Interviewer: The target is a MarR family transcriptional regulator from Pseudomonadota.

Target sequence: MPNEKRDLSDETVTAWARLVRISQAVLSKVEADLKAADLPPLSWYDALLELERARPDGLRPYQLQERMLLAQYNMSRLTDRLAKAGYIEREDCSDDGRGQILKIDSAGRGLLQRMWPVYRKAIAAHFAEKLDTDETAALSRMLIKLR

Starting minibinder sequence: QHYYGSKEAFVERMERELKEMKEAVEEAKKNGGSVEKVIEESMFFMGQILNDYAEYKALVAAEQ

Folding the sequences together gives this model.
Amino acid sequence: MPNEKRDLSDETVTAWARLVRISQAVLSKVEADLKAADLPPLSWYDALLELERARPDGLRPYQLQERMLLAQYNMSRLTDRLAKAGYIEREDCSDDGRGQILKIDSAGRGLLQRMWPVYRKAIAAHFAEKLDTDETAALSRMLIKLR
Amino acid sequence: QHYYGSKEAFVERMERELKEMKEAVEEAKKNGGSVEKVIEESMFFMGQILNDYAEYKALVAAEQ
Repeated sequence: MPNEKRDLSDETVTAWARLVRISQAVLSKVEADLKAADLPPLSWYDALLELERARPDGLRPYQLQERMLLAQYNMSRLTDRLAKAGYIEREDCSDDGRGQILKIDSAGRGLLQRMWPVYRKAIAAHFAEKLDTDETAALSRMLIKLR
Repeated sequence: QHYYGSKEAFVERMERELKEMKEAVEEAKKNGGSVEKVIEESMFFMGQILNDYAEYKALVAAEQ
């Protein structure tokens, strides 16, 4: 075939399928470990960590959504749950009188501290222990190319 | 401009964490609380700052 170089190779299609399938499978295993430990979903850790990084100023919901590792389809539902659980505070923006600024509460910082040991073990078991040091470094370099 | 901010932002984060630790230690001493627990909590958050700085350096290096 004269234009075969421009078509997707079998290796390319396979790598794409593995990226999608394996990432979802690994995340599902991490979520299961959190649930087995009676901890909140990973999205709660993800959101709280970004708010921790944004101390003391906090973030607006759209900024939080942009920074999070996990995609969120309903930010207001997530932030409502975090606030009801006492892990974040919501402040009115004084300059425009509209919108909210989200800030992590001390209880939210405590949750990060409680969740990390379980989350760290899950990353180790389902991801890090599957790869050696050279493979981890190579994977990280290749993934940066895709951003 | 960077996701993690600037080198100055990391210094500000660390300075804030140290100030908060000092205040929490003083409060624990006054109220019979655990100074060791305060130190452990602060070490966790300082560790996060250091990890973020290491990632920031790696990303800056990759852009050059």

Designer: Every structure and outcome here is a computed prediction, not a measurement.

Interviewer: What consequence does Glu63Arg in the binder have for binding?

Designer: Essentially none is predicted, so the starting design remains the incumbent. Glu63, near the end of helix 2, forms a salt bridge with the target's Arg147, whereas arginine puts like charges together. The binder's Tyr3 also loses its hydrogen bond to the target's Glu50. Since reversing the charge costs so little, that bridge seems dispensable.

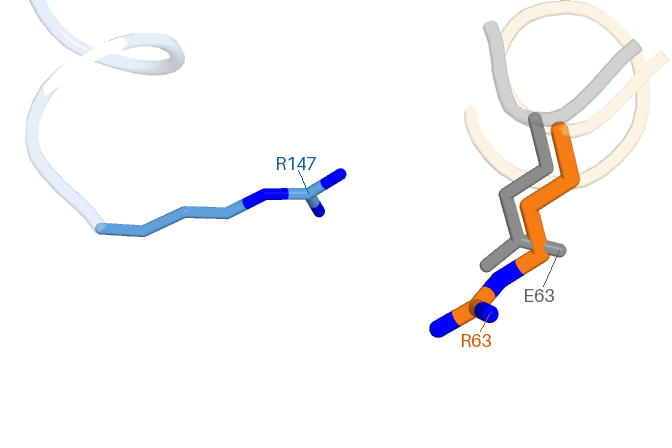
Glu63Arg beside the target's Arg147, with the old side chain gray, the new one orange and target residues blue. These views use one predicted model apiece and draw its polar contacts as dashes; some don't hold up in repeat predictions, and the text doesn't count them.

Interviewer: What does Phe45Asp do to binding?

Designer: It greatly impairs predicted binding and is dropped. Phe45, on the binder's helix 2, rests against the target's Glu52 and Arg109. With aspartate, the binder has no reliable placement. A short acid probably cannot replace the broad ring, and may repel Glu52.

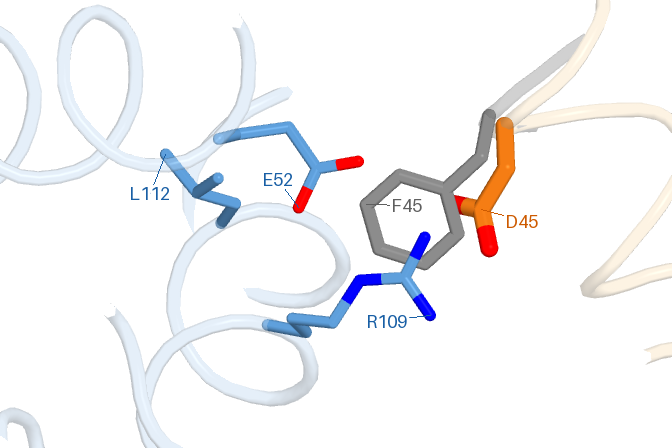
Phe45Asp laid onto the earlier design's pose, with the target's Glu52, Arg109 and Leu112.

Interviewer: Is Ala24Gly a gain or a loss?

Designer: A predicted gain, making this the incumbent. Neither residue keeps contact with the target from this spot in helix 1. Elsewhere, the binder's Tyr3 trades hydrogen bonds with the target's Glu50 and Arg53 for one with Arg67, and the binder's Tyr4 settles against Arg53. The binder's Arg16 loses its hydrogen bond to the backbone of the target's Arg55. Glycine usually destabilizes helices, so any benefit may come from a subtle repositioning.

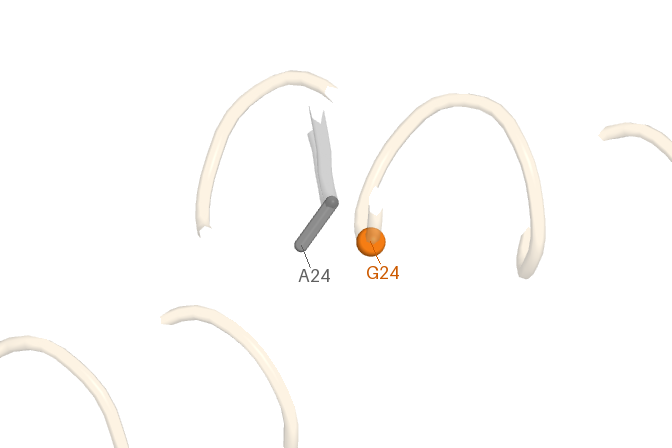
Ala24Gly, with no target residue close enough to be drawn.

Interviewer: Is Glu27Lys tolerated without loss of affinity?

Designer: Yes, and predicted affinity even improves, so it joins the incumbent. This helix 1 position has no lasting target contact before or after. The contacts leave the gain unexplained.

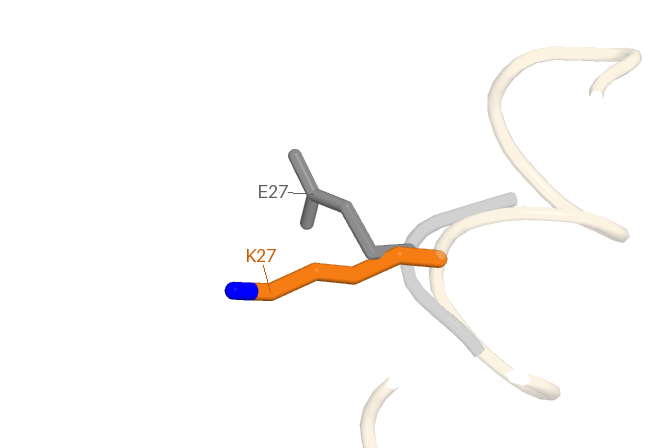
Glu27Lys, with no target residue near enough to show.

Interviewer: Do Lys37Ala and Gln48Leu together give the target a stronger partner?

Designer: Yes, a stronger one in the prediction, and both are kept. Both lie in helix 2, where position 37 makes no steady target contact either way. Gln48 only grazes the target's Tyr45, Leu49 and Glu52, while leucine packs against Leu49. That hydrophobic pairing is a plausible cause, but neither substitution is tested alone.

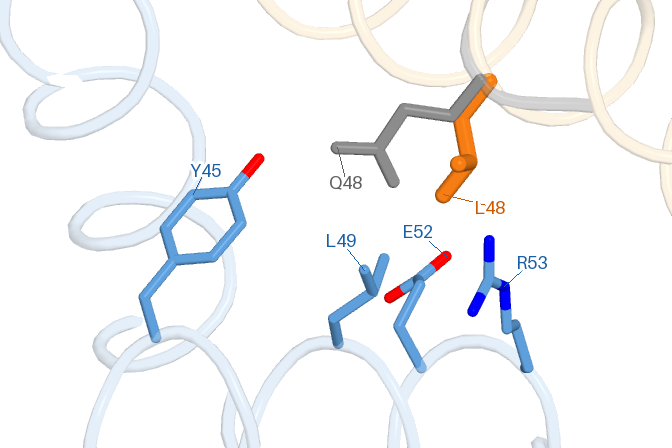
Gln48Leu among the target's Tyr45, Leu49, Glu52 and Arg53.

Interviewer: Does Phe45Ser improve complementarity at the interface?

Designer: No, modelled binding worsens sharply, and the incumbent stays. The ring now covers the target's Leu112 as well as Glu52 and Arg109. Serine hydrogen-bonds to the latter two, and the binder's Glu17 and Glu41 gain salt bridges to the target's Arg55 and Arg109, respectively. The binder's Phe44 also reaches the target's Leu49, but its Tyr4 and Arg16 lose packing on the target's Arg53 and Arg55. The new polar bonds apparently cannot repay the lost nonpolar surface.

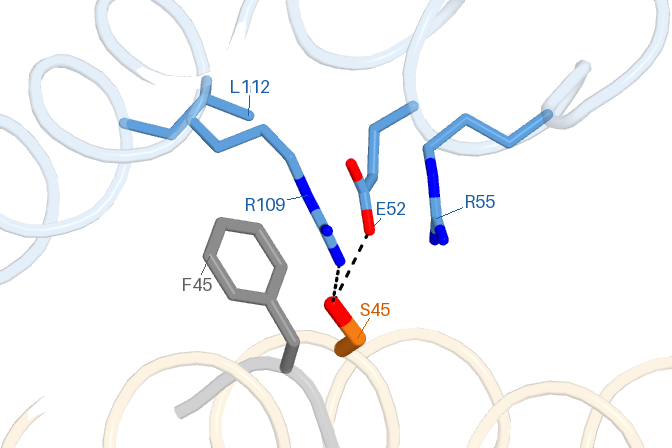
Phe45Ser with the target's Glu52, Arg55, Arg109 and Leu112.

Interviewer: What follows from combining Tyr4Phe and Phe44Tyr?

Designer: Predicted binding becomes weaker, and neither is kept. Position 4, in the binder's opening loop, lies against the target's Arg53 with either ring. Position 44, in helix 2, still nestles against the target's Leu112, Gln113 and Trp116, and adds a hydrogen bond to its Tyr45. Burying a hydroxyl could be costly, but the contacts show no obvious fault, and either substitution could be responsible.

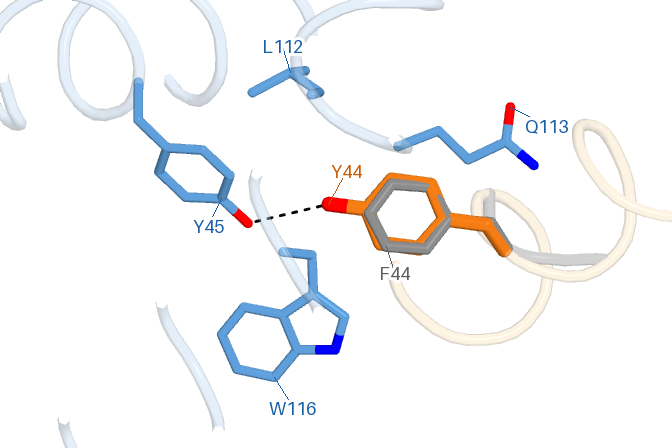
Phe44Tyr with the target's Tyr45, Leu112, Gln113 and Trp116.

Interviewer: Explain what Glu17Asp does to binding.

Designer: It severely impairs predicted binding, so glutamate stays. From helix 1, Glu17 forms a salt bridge with the target's Arg109, despite lying near the target's Glu52. The mutant yields no trustworthy pose. Aspartate keeps the charge but is one carbon shorter and less suited to helices, so reach or helix stability may matter.

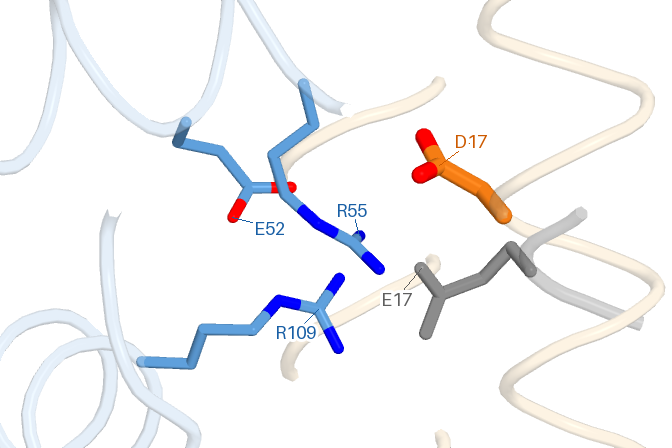
Glu17Asp laid onto the earlier design's pose, with the target's Glu52, Arg55 and Arg109.

Interviewer: Is Phe45Asn a gain or a loss?

Designer: A large predicted loss, and it is discarded. Where phenylalanine spans the target's Glu52, Arg109 and Leu112, asparagine merely brushes Arg109, although the binder's Asp52 gains packing against the target's Arg53. Aspartate, serine and asparagine all fare badly here, which suggests that lost hydrophobic bulk matters more than charge.

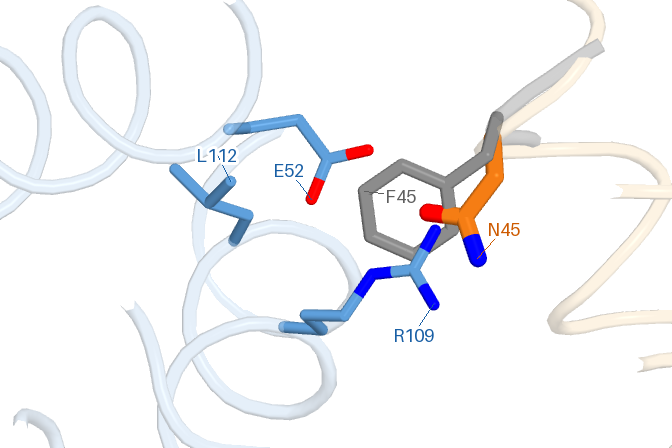
Phe45Asn with the target's Glu52, Arg109 and Leu112.

Interviewer: Is Arg13Glu tolerated?

Designer: No, much of the predicted affinity is lost, so Arg13 stays. Either residue at this helix 1 position only skims the target's Arg53. The binder's Arg16 exchanges packing on the target's Arg55 for a hydrogen bond to its backbone. An acid near an arginine sounds favorable, and these contacts don't account for so large a drop.

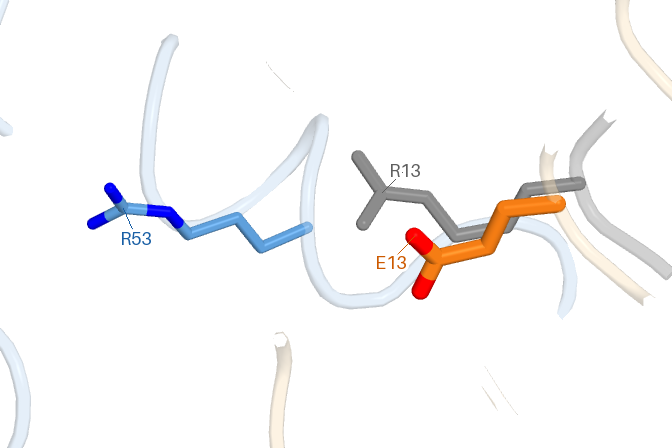
Arg13Glu near the target's Arg53.

Interviewer: Does Glu17Lys make a stronger partner than the incumbent?

Designer: No, a far weaker one is predicted, and it is set aside. The salt bridge to the target's Arg109 gives way to adjacent positive charges. The binder's Arg16 and Phe45 also lose packing on the target's Arg55 and Leu112, respectively, though its Glu63 regains the bridge to Arg147. Together with the aspartate mutant, this suggests position 17 needs both negative charge and length.

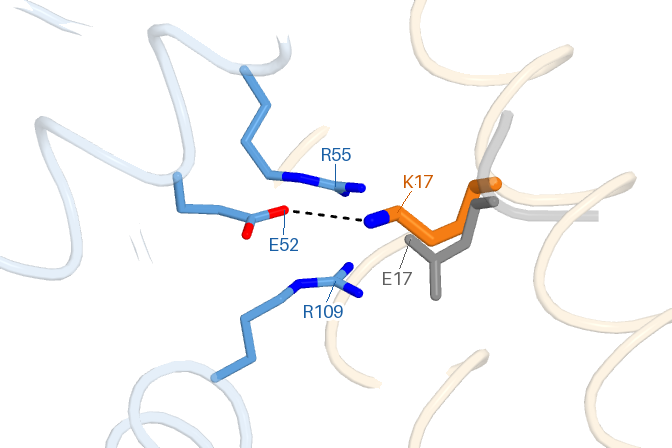
Glu17Lys with the target's Glu52, Arg55 and Arg109.

Interviewer: Does Tyr4Lys improve the fit?

Designer: No, computed binding worsens, and tyrosine stays. Its ring lies against the target's Arg53, while lysine holds no steady contact. Aromatic rings pair well with arginine, which another positive charge would probably avoid. The binder's Glu17 gains a bridge to the target's Arg55, and its Leu59 meets the target's Ile144, seemingly without making up the difference.

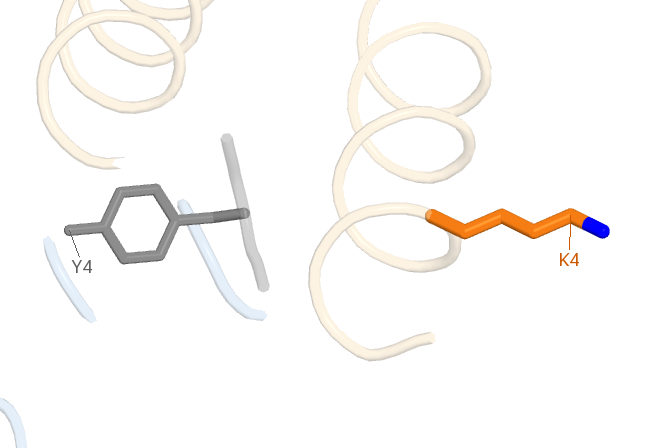
Tyr4Lys, with the old binder laid onto the new pose and no target residue close enough to be drawn.

Interviewer: What consequence does Arg16His have?

Designer: Binding is predicted to become much weaker, so the incumbent stands. Arg16 extends from helix 1 to lie against Arg55 and Pro56 in a target loop. Histidine offers a hydrogen bond to Arg55 instead. The long side chain seems valuable for the surface it covers, even beside another arginine.

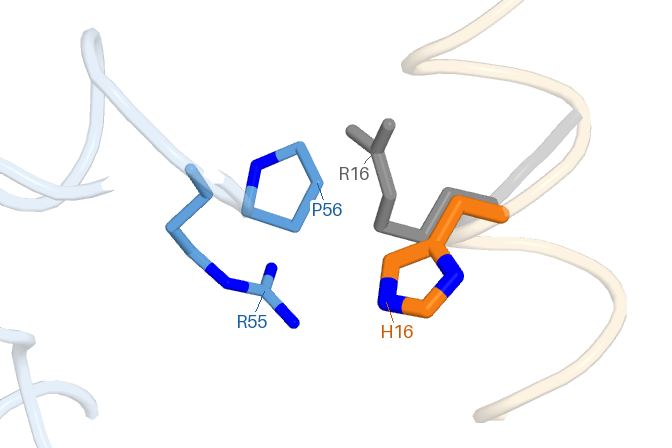
Arg16His with the target's Arg55 and Pro56.

Interviewer: What does Tyr3His do to binding?

Designer: It enhances predicted binding and enters the incumbent. Tyr3, in the opening loop, both hydrogen-bonds to and leans on the target's Arg67, whereas histidine has no persistent contact. The tyrosine's interactions appear unnecessary, but their loss doesn't explain the improvement.

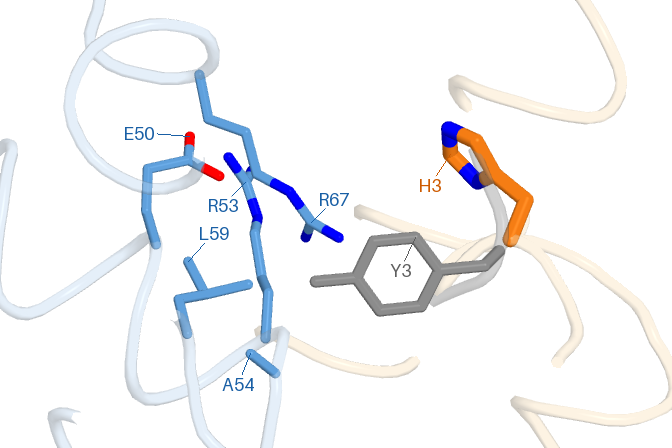
Tyr3His with the target's Glu50, Arg53, Ala54, Leu59 and Arg67.

Interviewer: Is Gly5Pro a gain or a loss?

Designer: A heavy predicted loss, so glycine remains. Neither residue at this loop position steadily touches the target, and the binder's His3 and Arg13 actually gain packing on the target's Arg67 and Arg53, respectively. The contacts offer no explanation, but rigid proline may forbid a backbone shape that glycine allows.

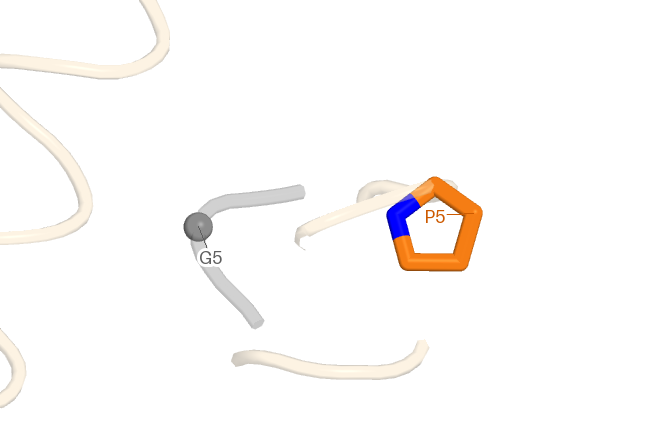
Gly5Pro, with the old binder laid onto the new pose and no target residue near enough to show.

Interviewer: Is Leu48Arg tolerated without loss of affinity?

Designer: No, predicted affinity falls steeply, and leucine stays. It packs against the target's Leu49, while arginine makes only glancing contact with the target's Tyr45, Leu49 and Trp116. The binder's Arg13 and Asp52 gain packing on the target's Arg53, apparently to little benefit. Like the earlier glutamine, arginine seems a poor match for this hydrophobic patch.

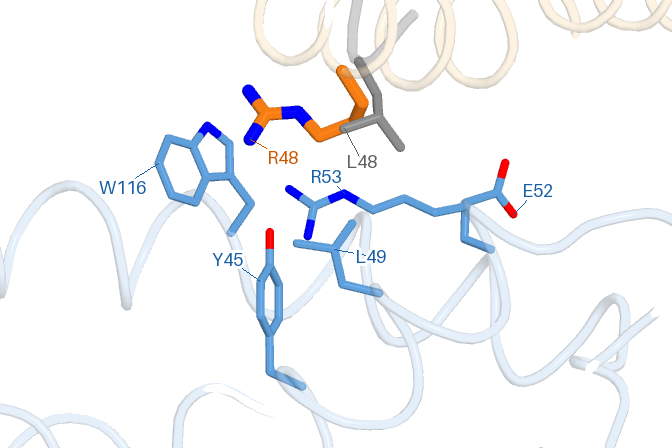
Leu48Arg with the target's Tyr45, Leu49, Glu52, Arg53 and Trp116.

Interviewer: Does Phe44Met give the target a stronger partner?

Designer: No, a much weaker one by prediction, and it is not kept. Phenylalanine sits against the target's Leu112, Gln113 and Trp116. With methionine, the binder adopts a different pose, in which this residue meets the target's Trp44. Hydrophobicity alone seems insufficient, and the flat, rigid ring may help fix the binder in place.

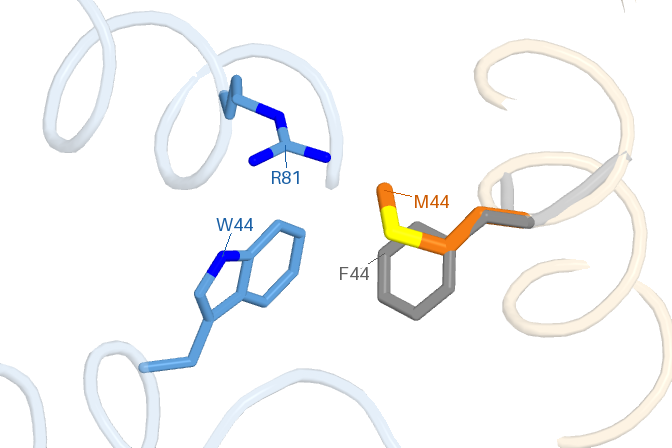
Phe44Met, with the old binder laid onto the new pose and the target's Trp44 and Arg81 drawn.

Interviewer: Which design comes out best overall?

Designer: The one carrying Tyr3His, Ala24Gly, Glu27Lys, Lys37Ala and Gln48Leu. It is predicted to bind far better than the starting design, with a confidently modelled interface.

Final sequence: QHHYGSKEAFVERMERELKEMKEGVEKAKKNGGSVEAVIEESMFFMGLILNDYAEYKALVAAEQ

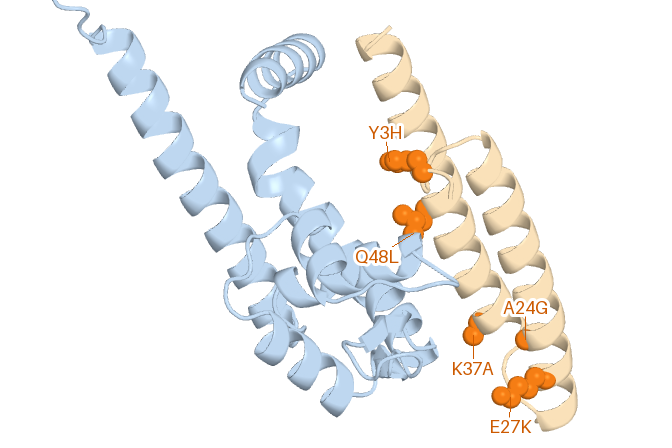
The whole final complex, with the target pale blue, the binder pale orange and the side chains that differ from the start as orange spheres.

Interviewer: What does this target want from a binder?

Designer: The predictions favor a hydrophobic face on helix 2. That means phenylalanine at 44 against the target's Leu112, Gln113 and Trp116, phenylalanine at 45 across its Glu52, Arg109 and Leu112, and leucine at 48 against its Leu49.

Around that face, they favor glutamate at 17 reaching the target's Arg109, arginine at 16 along its Arg55 and Pro56, and an aromatic ring at 4 against its Arg53. The binder's Glu20 bridges to the target's Arg55 and Arg109, its Asp52 bridges to Arg53, and its Glu41 rests on Gln113, though none of these is tested by substitution.

The predictions disfavor small polar residues at 45, methionine at 44, arginine at 48, a shorter or positive side chain at 17, histidine at 16 and lysine at 4. They also disfavor glutamate at 13 and proline at 5, despite little direct contact there. Above all, they argue against trading broad packing for a new hydrogen bond.